User: What surface does this nanobody cover on its target, an AtuA-like ferredoxin-fold domain-containing protein?

Target: MKKIQLKKIAHARSGDKGDSSNVGLIAYKQEYYPILCAQVTPEAVRRHFSKIANGPVDRYEVPNLLALNFIIHDSLGGGGTESLKTDAQGKTHGMGLLEMEIEVPDDLIVA

Starting nanobody: DVQLVESGGGLVQPGGSLRLSCAASESISGISYLAWYRQGPGEQRELVAVIYKGGSTLYADSVKGRFTISRDNAKNMVYLLMSNLRPEDTAVYYCNRSPNAPWGQGTQVTVSS

Predicted complex (target, then binder):
Amino acid sequence: MKKIQLKKIAHARSGDKGDSSNVGLIAYKQEYYPILCAQVTPEAVRRHFSKIANGPVDRYEVPNLLALNFIIHDSLGGGGTESLKTDAQGKTHGMGLLEMEIEVPDDLIVA
Amino acid sequence: DVQLVESGGGLVQPGGSLRLSCAASESISGISYLAWYRQGPGEQRELVAVIYKGGSTLYADSVKGRFTISRDNAKNMVYLLMSNLRPEDTAVYYCNRSPNAPWGQGTQVTVSS
């Protein structure tokens, strides 16, 4: 197993409304999808965003799109804004999620 | 093209063990990964375990330390050894080679006293 950032095997899209963030995480290839499912758990996402996430994280699998969809509750500082939220460095939650480290097989070809 | 048939399910008491089998109609040595999934009553199908052709494995957190996935390329078989079974493990178990491949009928595992 080797450690890589999630961005090497997936892309992400994010949005928000109210106190919650939606993040879609989409594998580039089907052999990457089980890695996402096994490692990008609600608990892993909550830990990754521990500075800003005050509520639960829900995960929904969308296998026909090779995707996981996350709802990160209470992650926007109690705001009622309808704008896209960012962290202290100006990153969207999707950009931030892609920095997560995950383990992949040593022989897995990644771009 | 590759058909996968699950077997080995049954009724078992909590704390018990079962080994599930997944028989392939063709060689599995070139398949990049094989996986076990499960679907409990009223739940979405979830990943349980993965084995890659290089031998690396991944497990869902809920089964780590209790379940072991293995493959036997010579016999075209994938196995799931389930130990220390709990009622929460009750589900139909499926093996599959990709998220979009057709699903088989699965094999029912019921953990109940």

Reply: It covers a helical stretch of the target, including Gln30, Glu31, Tyr33, Pro34, Ile35, Cys37 and Ala38, along with nearby Pro63, Leu66 and Pro105. Numbering runs sequentially along each chain, with no antibody scheme. All structures and binding effects here are computed predictions, and none is measured.

User: The binder's CDR1 residue Ser32 only grazes target Glu31. What does serine 32 to arginine do?

Reply: Predicted affinity is essentially unchanged, so the starting design remains the baseline. Arg32 forms a salt bridge with Glu31, but the cost of pulling charges away from water may cancel the benefit.

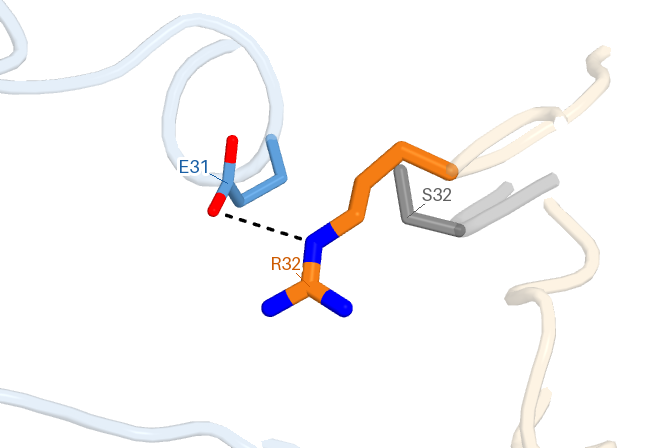
Serine 32 to arginine beside target Glu31, with the old side chain gray, the new one orange and target residues blue. These views use one predicted model apiece and draw its polar contacts as dashes; some don't hold up in repeat predictions, and the text doesn't count them.

User: In CDR2, Ser56 rests on target Pro105. What about serine 56 to leucine?

Reply: Predicted binding is much weaker, and the replacement is dropped. The variant has no reliably modelled position on the target, so crowding by the larger side chain is only a guess.

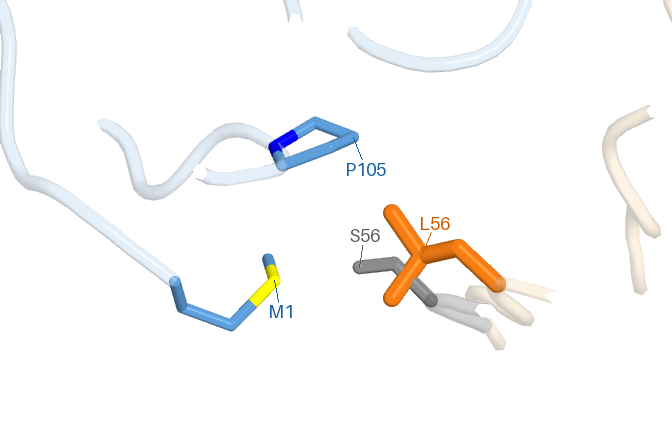
Serine 56 to leucine, with target Met1 and Pro105.

User: The binder's Tyr33 lies against target Glu31 and Pro34. How does tyrosine 33 to threonine fare?

Reply: Predicted affinity decreases, and the baseline stands. Thr33 reaches Glu31 but not Pro34. The lost packing may be the cost, despite a new hydrogen bond from binder Ser98 to target Gln30.

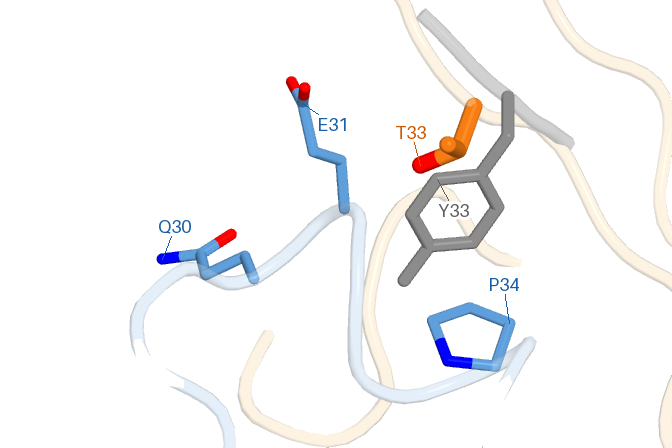
Tyrosine 33 to threonine, with target Gln30, Glu31 and Pro34.

User: Back at the serine on target Pro105, what about serine 56 to aspartate?

Reply: Predicted binding is stronger, and this variant becomes the baseline. Asp56 keeps Pro105, adds target Met1 and hydrogen-bonds to the backbone of target Asp106. These gains from a short side chain apparently outweigh repulsion from the target's Asp106 and Asp107.

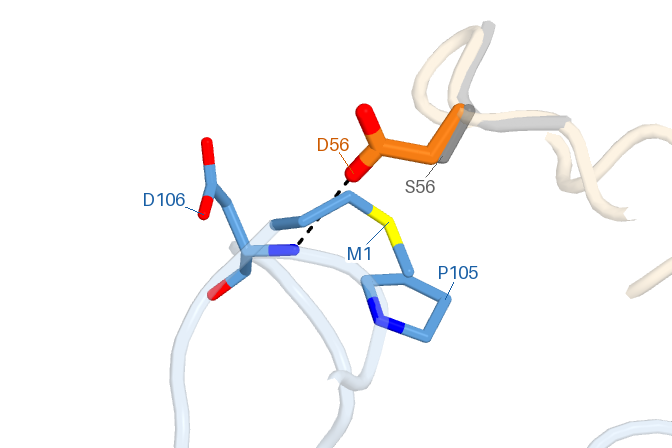
Serine 56 to aspartate, with target Met1, Pro105 and Asp106.

User: With Asp56 in place, Ser32 still just brushes target Glu31. What does serine 32 to arginine do here?

Reply: It leaves predicted affinity about level and is not kept. The salt bridge to Glu31 forms again, while binder Pro99 loses target Gln30 and Leu66, perhaps offsetting it.

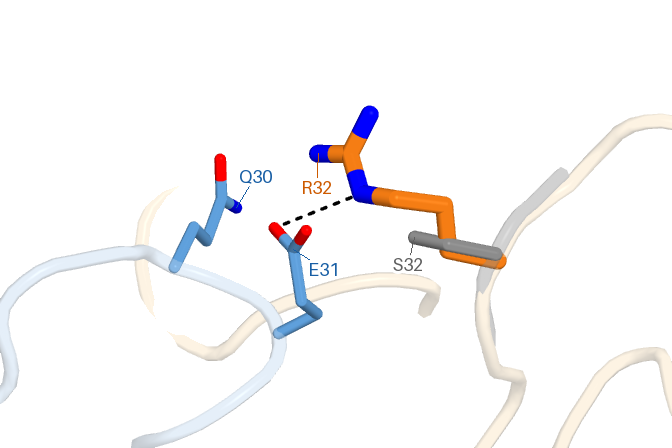
Serine 32 to arginine, with target Gln30 and Glu31.

User: Consider glycine 54 to isoleucine, aspartate 56 to glutamate, leucine 58 to phenylalanine and tyrosine 59 to lysine together. On the target, Gly54 grazes Asp107, Asp56 meets Met1, Pro105 and Asp106, Leu58 touches Met1 and Ile35, and Tyr59 skims Ala38.

Reply: Predicted affinity decreases sharply, so none is kept. Ile54 meets Asp107, Phe58 spreads onto target Gln39, Val104 and Pro105, and Lys59 stays marginal. Glu56 loses the backbone hydrogen bond yet remains near the negative Asp106. That could hurt, but no single replacement can be blamed.

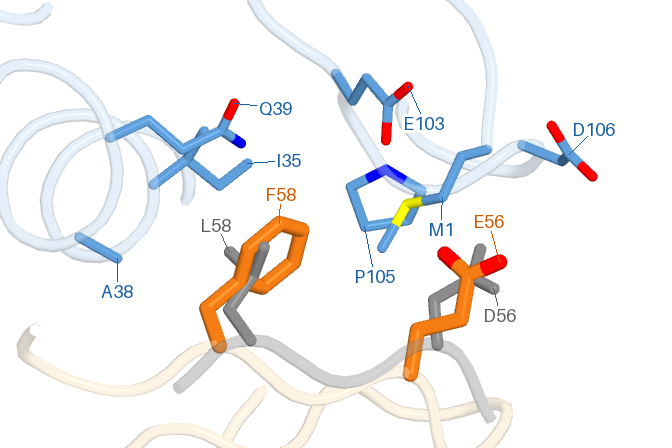
Leucine 58 to phenylalanine and aspartate 56 to glutamate, with target Met1, Ile35, Gln39, Pro105 and Asp106.

User: Binder Tyr52 sits against target Glu31, Ile35 and Pro105 and hydrogen-bonds to the Glu31 backbone. What about tyrosine 52 to valine?

Reply: Predicted binding is far weaker, and tyrosine stays. No dependable arrangement emerges for the complex. Valine is plausibly too short to span the surface the ring covers.

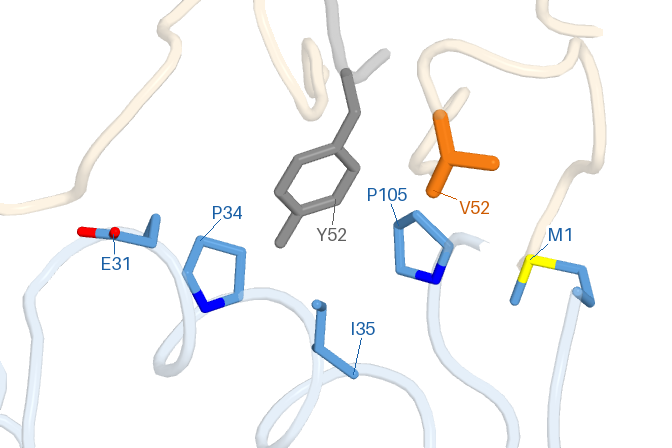
Tyrosine 52 to valine, with target Glu31, Ile35 and Pro105.

User: And tyrosine 52 to methionine, amid those same contacts?

Reply: This also brings a large decrease in predicted affinity and is discarded. Met52 retains only target Pro105, and binder Leu58 and Pro99 lose contacts too. A flexible chain seems a poor substitute for a flat ring.

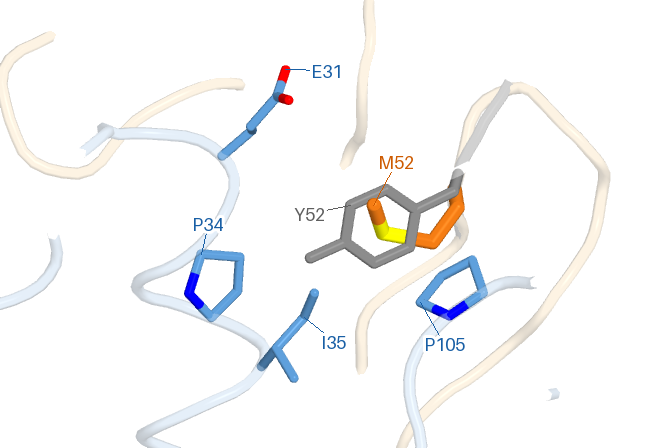
Tyrosine 52 to methionine, with target Glu31, Ile35 and Pro105.

User: Returning to the binder's ring on target Glu31 and Pro34, what does tyrosine 33 to histidine do?

Reply: Predicted binding is about as strong as before, and the baseline is unchanged. His33 trades Pro34 for target Gln30. New framework contacts may compensate: binder Tyr37 meets target Tyr33, and binder Gln44 reaches target Tyr60 and Glu61.

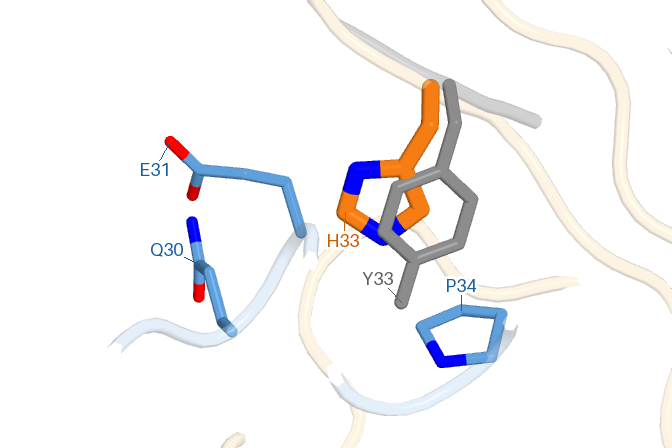
Tyrosine 33 to histidine, with target Gln30, Glu31 and Pro34.

User: What about serine 32 to arginine, tyrosine 52 to phenylalanine, glycine 54 to isoleucine and aspartate 56 to tyrosine? On the target, Ser32 grazes Glu31 and Gly54 grazes Asp107; Tyr52 holds Glu31, Ile35 and Pro105, and Asp56 meets Met1, Pro105 and Asp106.

Reply: The combination makes predicted binding much weaker and is set aside. Arg32 pairs with Glu31, Phe52 shifts to Ile35 and target Leu108, Ile54 hardly engages, and Tyr56 loses the Asp106 hydrogen bond. Bulk at 54 and 56 may displace the loop, though the effects cannot be separated.

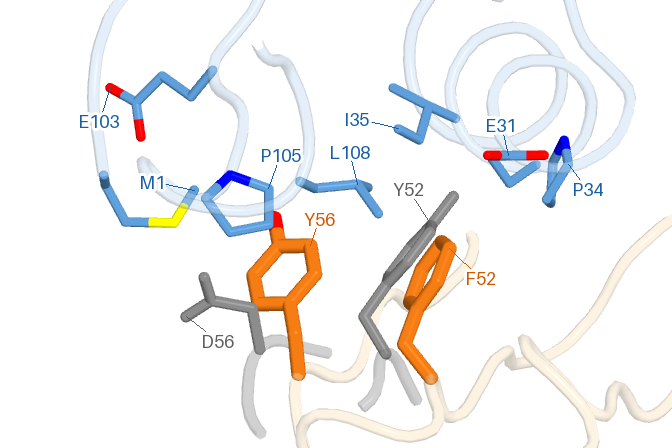
Aspartate 56 to tyrosine and tyrosine 52 to phenylalanine, with target Met1, Glu31, Ile35, Pro105 and Leu108.

User: What about tyrosine 52 to phenylalanine alone, removing the hydroxyl from the ring on target Glu31, Ile35 and Pro105?

Reply: Predicted affinity increases, making this the baseline, with Asp56 carried along. Phe52 gives up Glu31 but keeps Ile35 and Pro105, and binder Leu58 gains target Gln39. The ring on nonpolar surface seems to be what matters, while the hydrogen bond may not repay burying a hydroxyl.

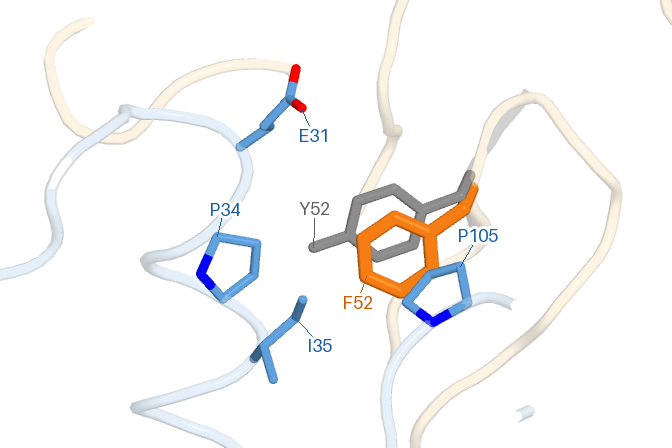
Tyrosine 52 to phenylalanine, with target Glu31, Ile35 and Pro105.

User: Binder Leu58 now touches target Met1, Ile35, Ala38 and Gln39. How does leucine 58 to asparagine fare?

Reply: Predicted binding is far weaker, so leucine stays. The variant cannot be placed on the target with confidence. Asparagine is similar in size but polar, which probably suits this largely hydrophobic patch badly.

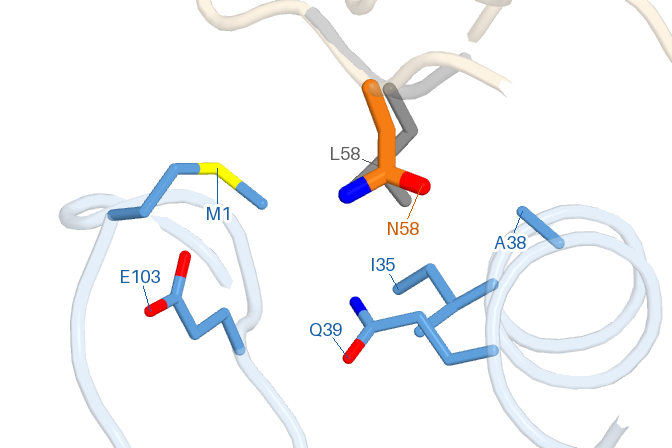
Leucine 58 to asparagine, with target Met1, Ile35, Ala38 and Gln39.

User: Binder Tyr33 still contacts target Glu31 and Pro34. What does tyrosine 33 to histidine do alongside Phe52?

Reply: Here predicted affinity decreases, and the replacement is dropped. His33 keeps both contacts, so its own packing does not explain the result. Binder Pro99 trades target Gln30 and Leu66 for Pro63, hinting at a shift elsewhere.

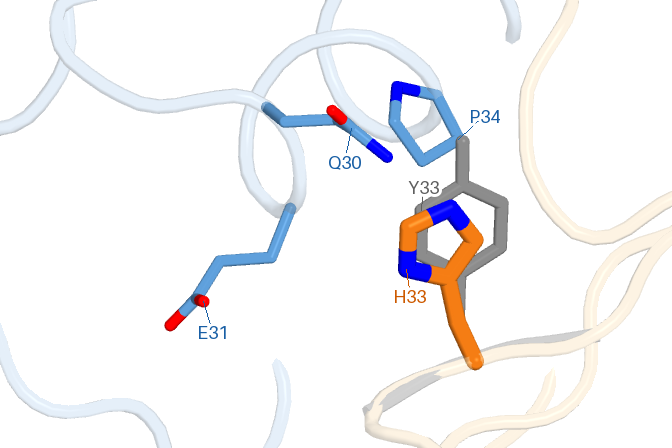
Tyrosine 33 to histidine, with target Gln30, Glu31 and Pro34.

User: Consider serine 32 to arginine, tyrosine 33 to alanine, aspartate 56 to alanine and threonine 57 to isoleucine. On the target, Ser32 brushes Glu31, Tyr33 covers Glu31 and Pro34, Asp56 meets Met1, Pro105 and Asp106, and Thr57 grazes Met1.

Reply: Predicted binding is stronger, and the whole set enters the baseline. Arg32 salt-bridges to Glu31, Ala33 touches Glu31, Ala56 keeps Pro105, and Ile57 makes no lasting contact. Binder Tyr37 and Gln44 gain target Tyr33 and the Arg59–Tyr60 strand, respectively. Removing a repelled charge and reseating the framework may both help, but the credit belongs to the group.

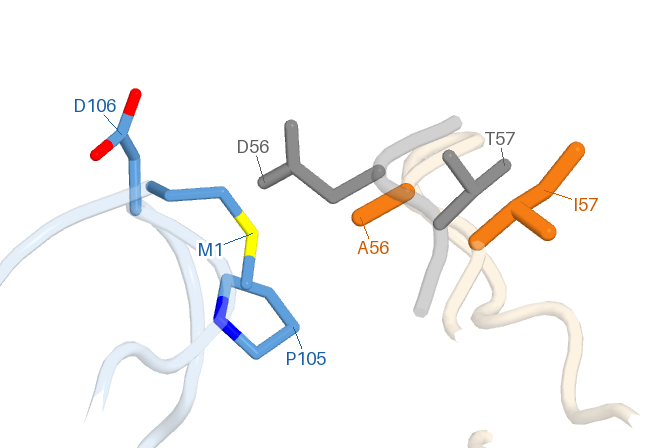
Aspartate 56 to alanine and threonine 57 to isoleucine, with target Met1, Pro105 and Asp106.

User: What about arginine 32 to lysine, valine 50 to threonine, glycine 54 to glutamate and asparagine 100 to leucine? On the target, Arg32 pairs with Glu31, Val50 touches Pro34, Gly54 skims Asp107, and Asn100 meets Asn64 and Leu66, with a backbone hydrogen bond to Pro63.

Reply: A steep decrease in predicted affinity leaves the baseline intact. Lys32 keeps the salt bridge and Thr50 keeps Pro34, but Leu100 loses the backbone bond. Glu54 sits against Asp107, and binder Glu46 and Asp61 approach target Glu61 and Glu43, respectively. Repulsion among these acids is a plausible contributor.

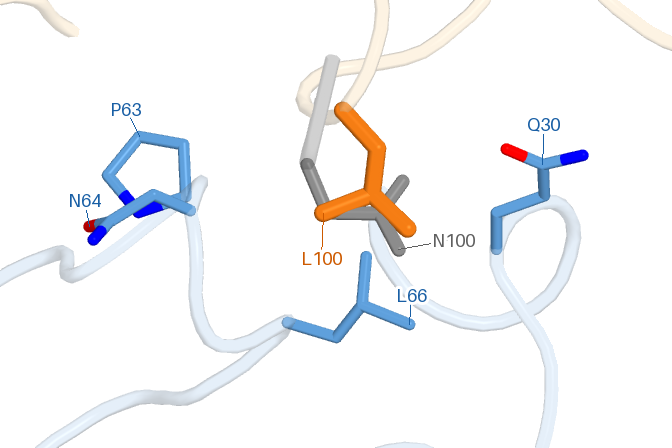
Asparagine 100 to leucine, with target Pro63, Asn64 and Leu66.

User: And arginine 32 to serine, phenylalanine 52 to tyrosine, leucine 58 to phenylalanine and proline 99 to threonine? On the target, Arg32 pairs with Glu31, Phe52 covers Ile35 and Pro105, Leu58 meets Met1, Ile35 and Ala38, and Pro99 touches Tyr33, Pro63 and Leu66.

Reply: Predicted binding is much weaker, and none carries forward. Tyr52 regains its hydrogen bond, Phe58 adds Pro105, and Thr99 hydrogen-bonds to target Gln30 and Pro63. Those gains may not cover the lost salt bridge and proline packing on Tyr33 and Leu66, though the individual effects are unresolved.

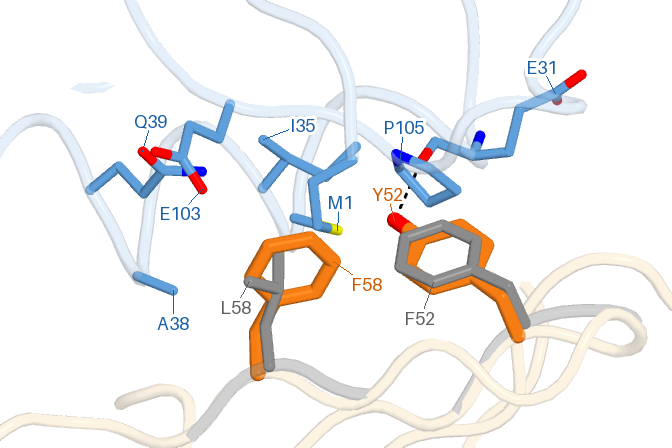
Leucine 58 to phenylalanine and phenylalanine 52 to tyrosine, with target Met1, Glu31, Ile35, Ala38 and Pro105.

User: What does arginine 32 to tyrosine do, given that arginine's salt bridge with target Glu31?

Reply: Predicted affinity decreases, so arginine stays. Tyr32 touches target Glu31, Asp107 and Leu108 and hydrogen-bonds to Asp107, but the salt bridge is gone. Since arginine alone makes little difference on earlier baselines, the cost may also reflect a shifted fit, with binder Glu46 again near target Glu61.

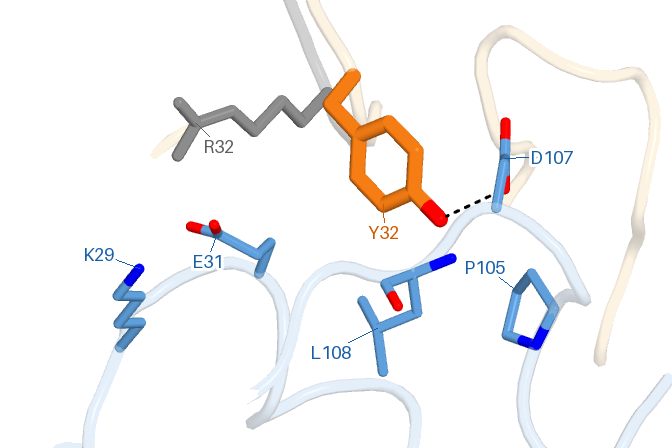
Arginine 32 to tyrosine, with target Glu31, Asp107 and Leu108.

User: Which design is best overall, and what does this target want?

Reply: The best carries Arg32, Ala33, Phe52, Ala56 and Ile57. Its predicted binding is much stronger than the starting nanobody's, and its interface is confidently modelled.

Final nanobody: DVQLVESGGGLVQPGGSLRLSCAASESISGIRALAWYRQGPGEQRELVAVIFKGGAILYADSVKGRFTISRDNAKNMVYLLMSNLRPEDTAVYYCNRSPNAPWGQGTQVTVSS

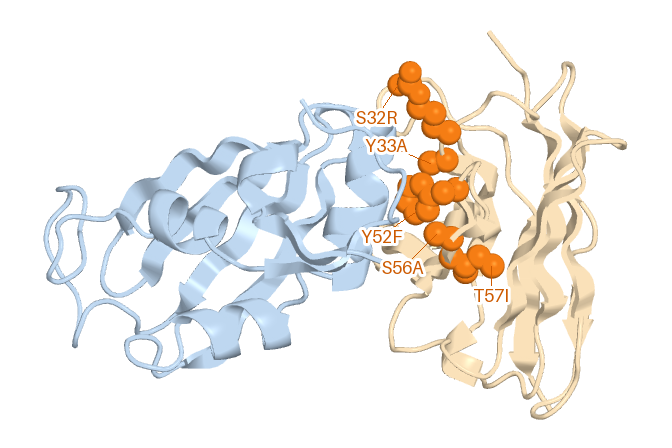
The whole final complex, with the target pale blue, the binder pale orange and side chains that differ from the start as orange spheres.

The predictions favor a hydrophobic center: an aromatic ring at binder position 52, preferably phenylalanine, on target Ile35 and Pro105, and leucine at 58 on target Met1, Ile35 and Ala38. Binder Leu47 and Val50 cover target Pro34, while Pro99 and Asn100 hold the region around target Pro63 and Leu66, though none of these is tested alone.

At the edge, they favor a small side chain at binder position 56, such as aspartate or alanine. Arginine at 32 suits target Glu31 but gives no clear gain by itself, and alanine at 33 is supported only in combination.

They argue against losing the ring at 52, placing a polar amide at 58 or adding bulk at 56. Larger residues at 54 and phenylalanine at 58 appear only in combinations with much weaker predicted binding, so both warrant caution.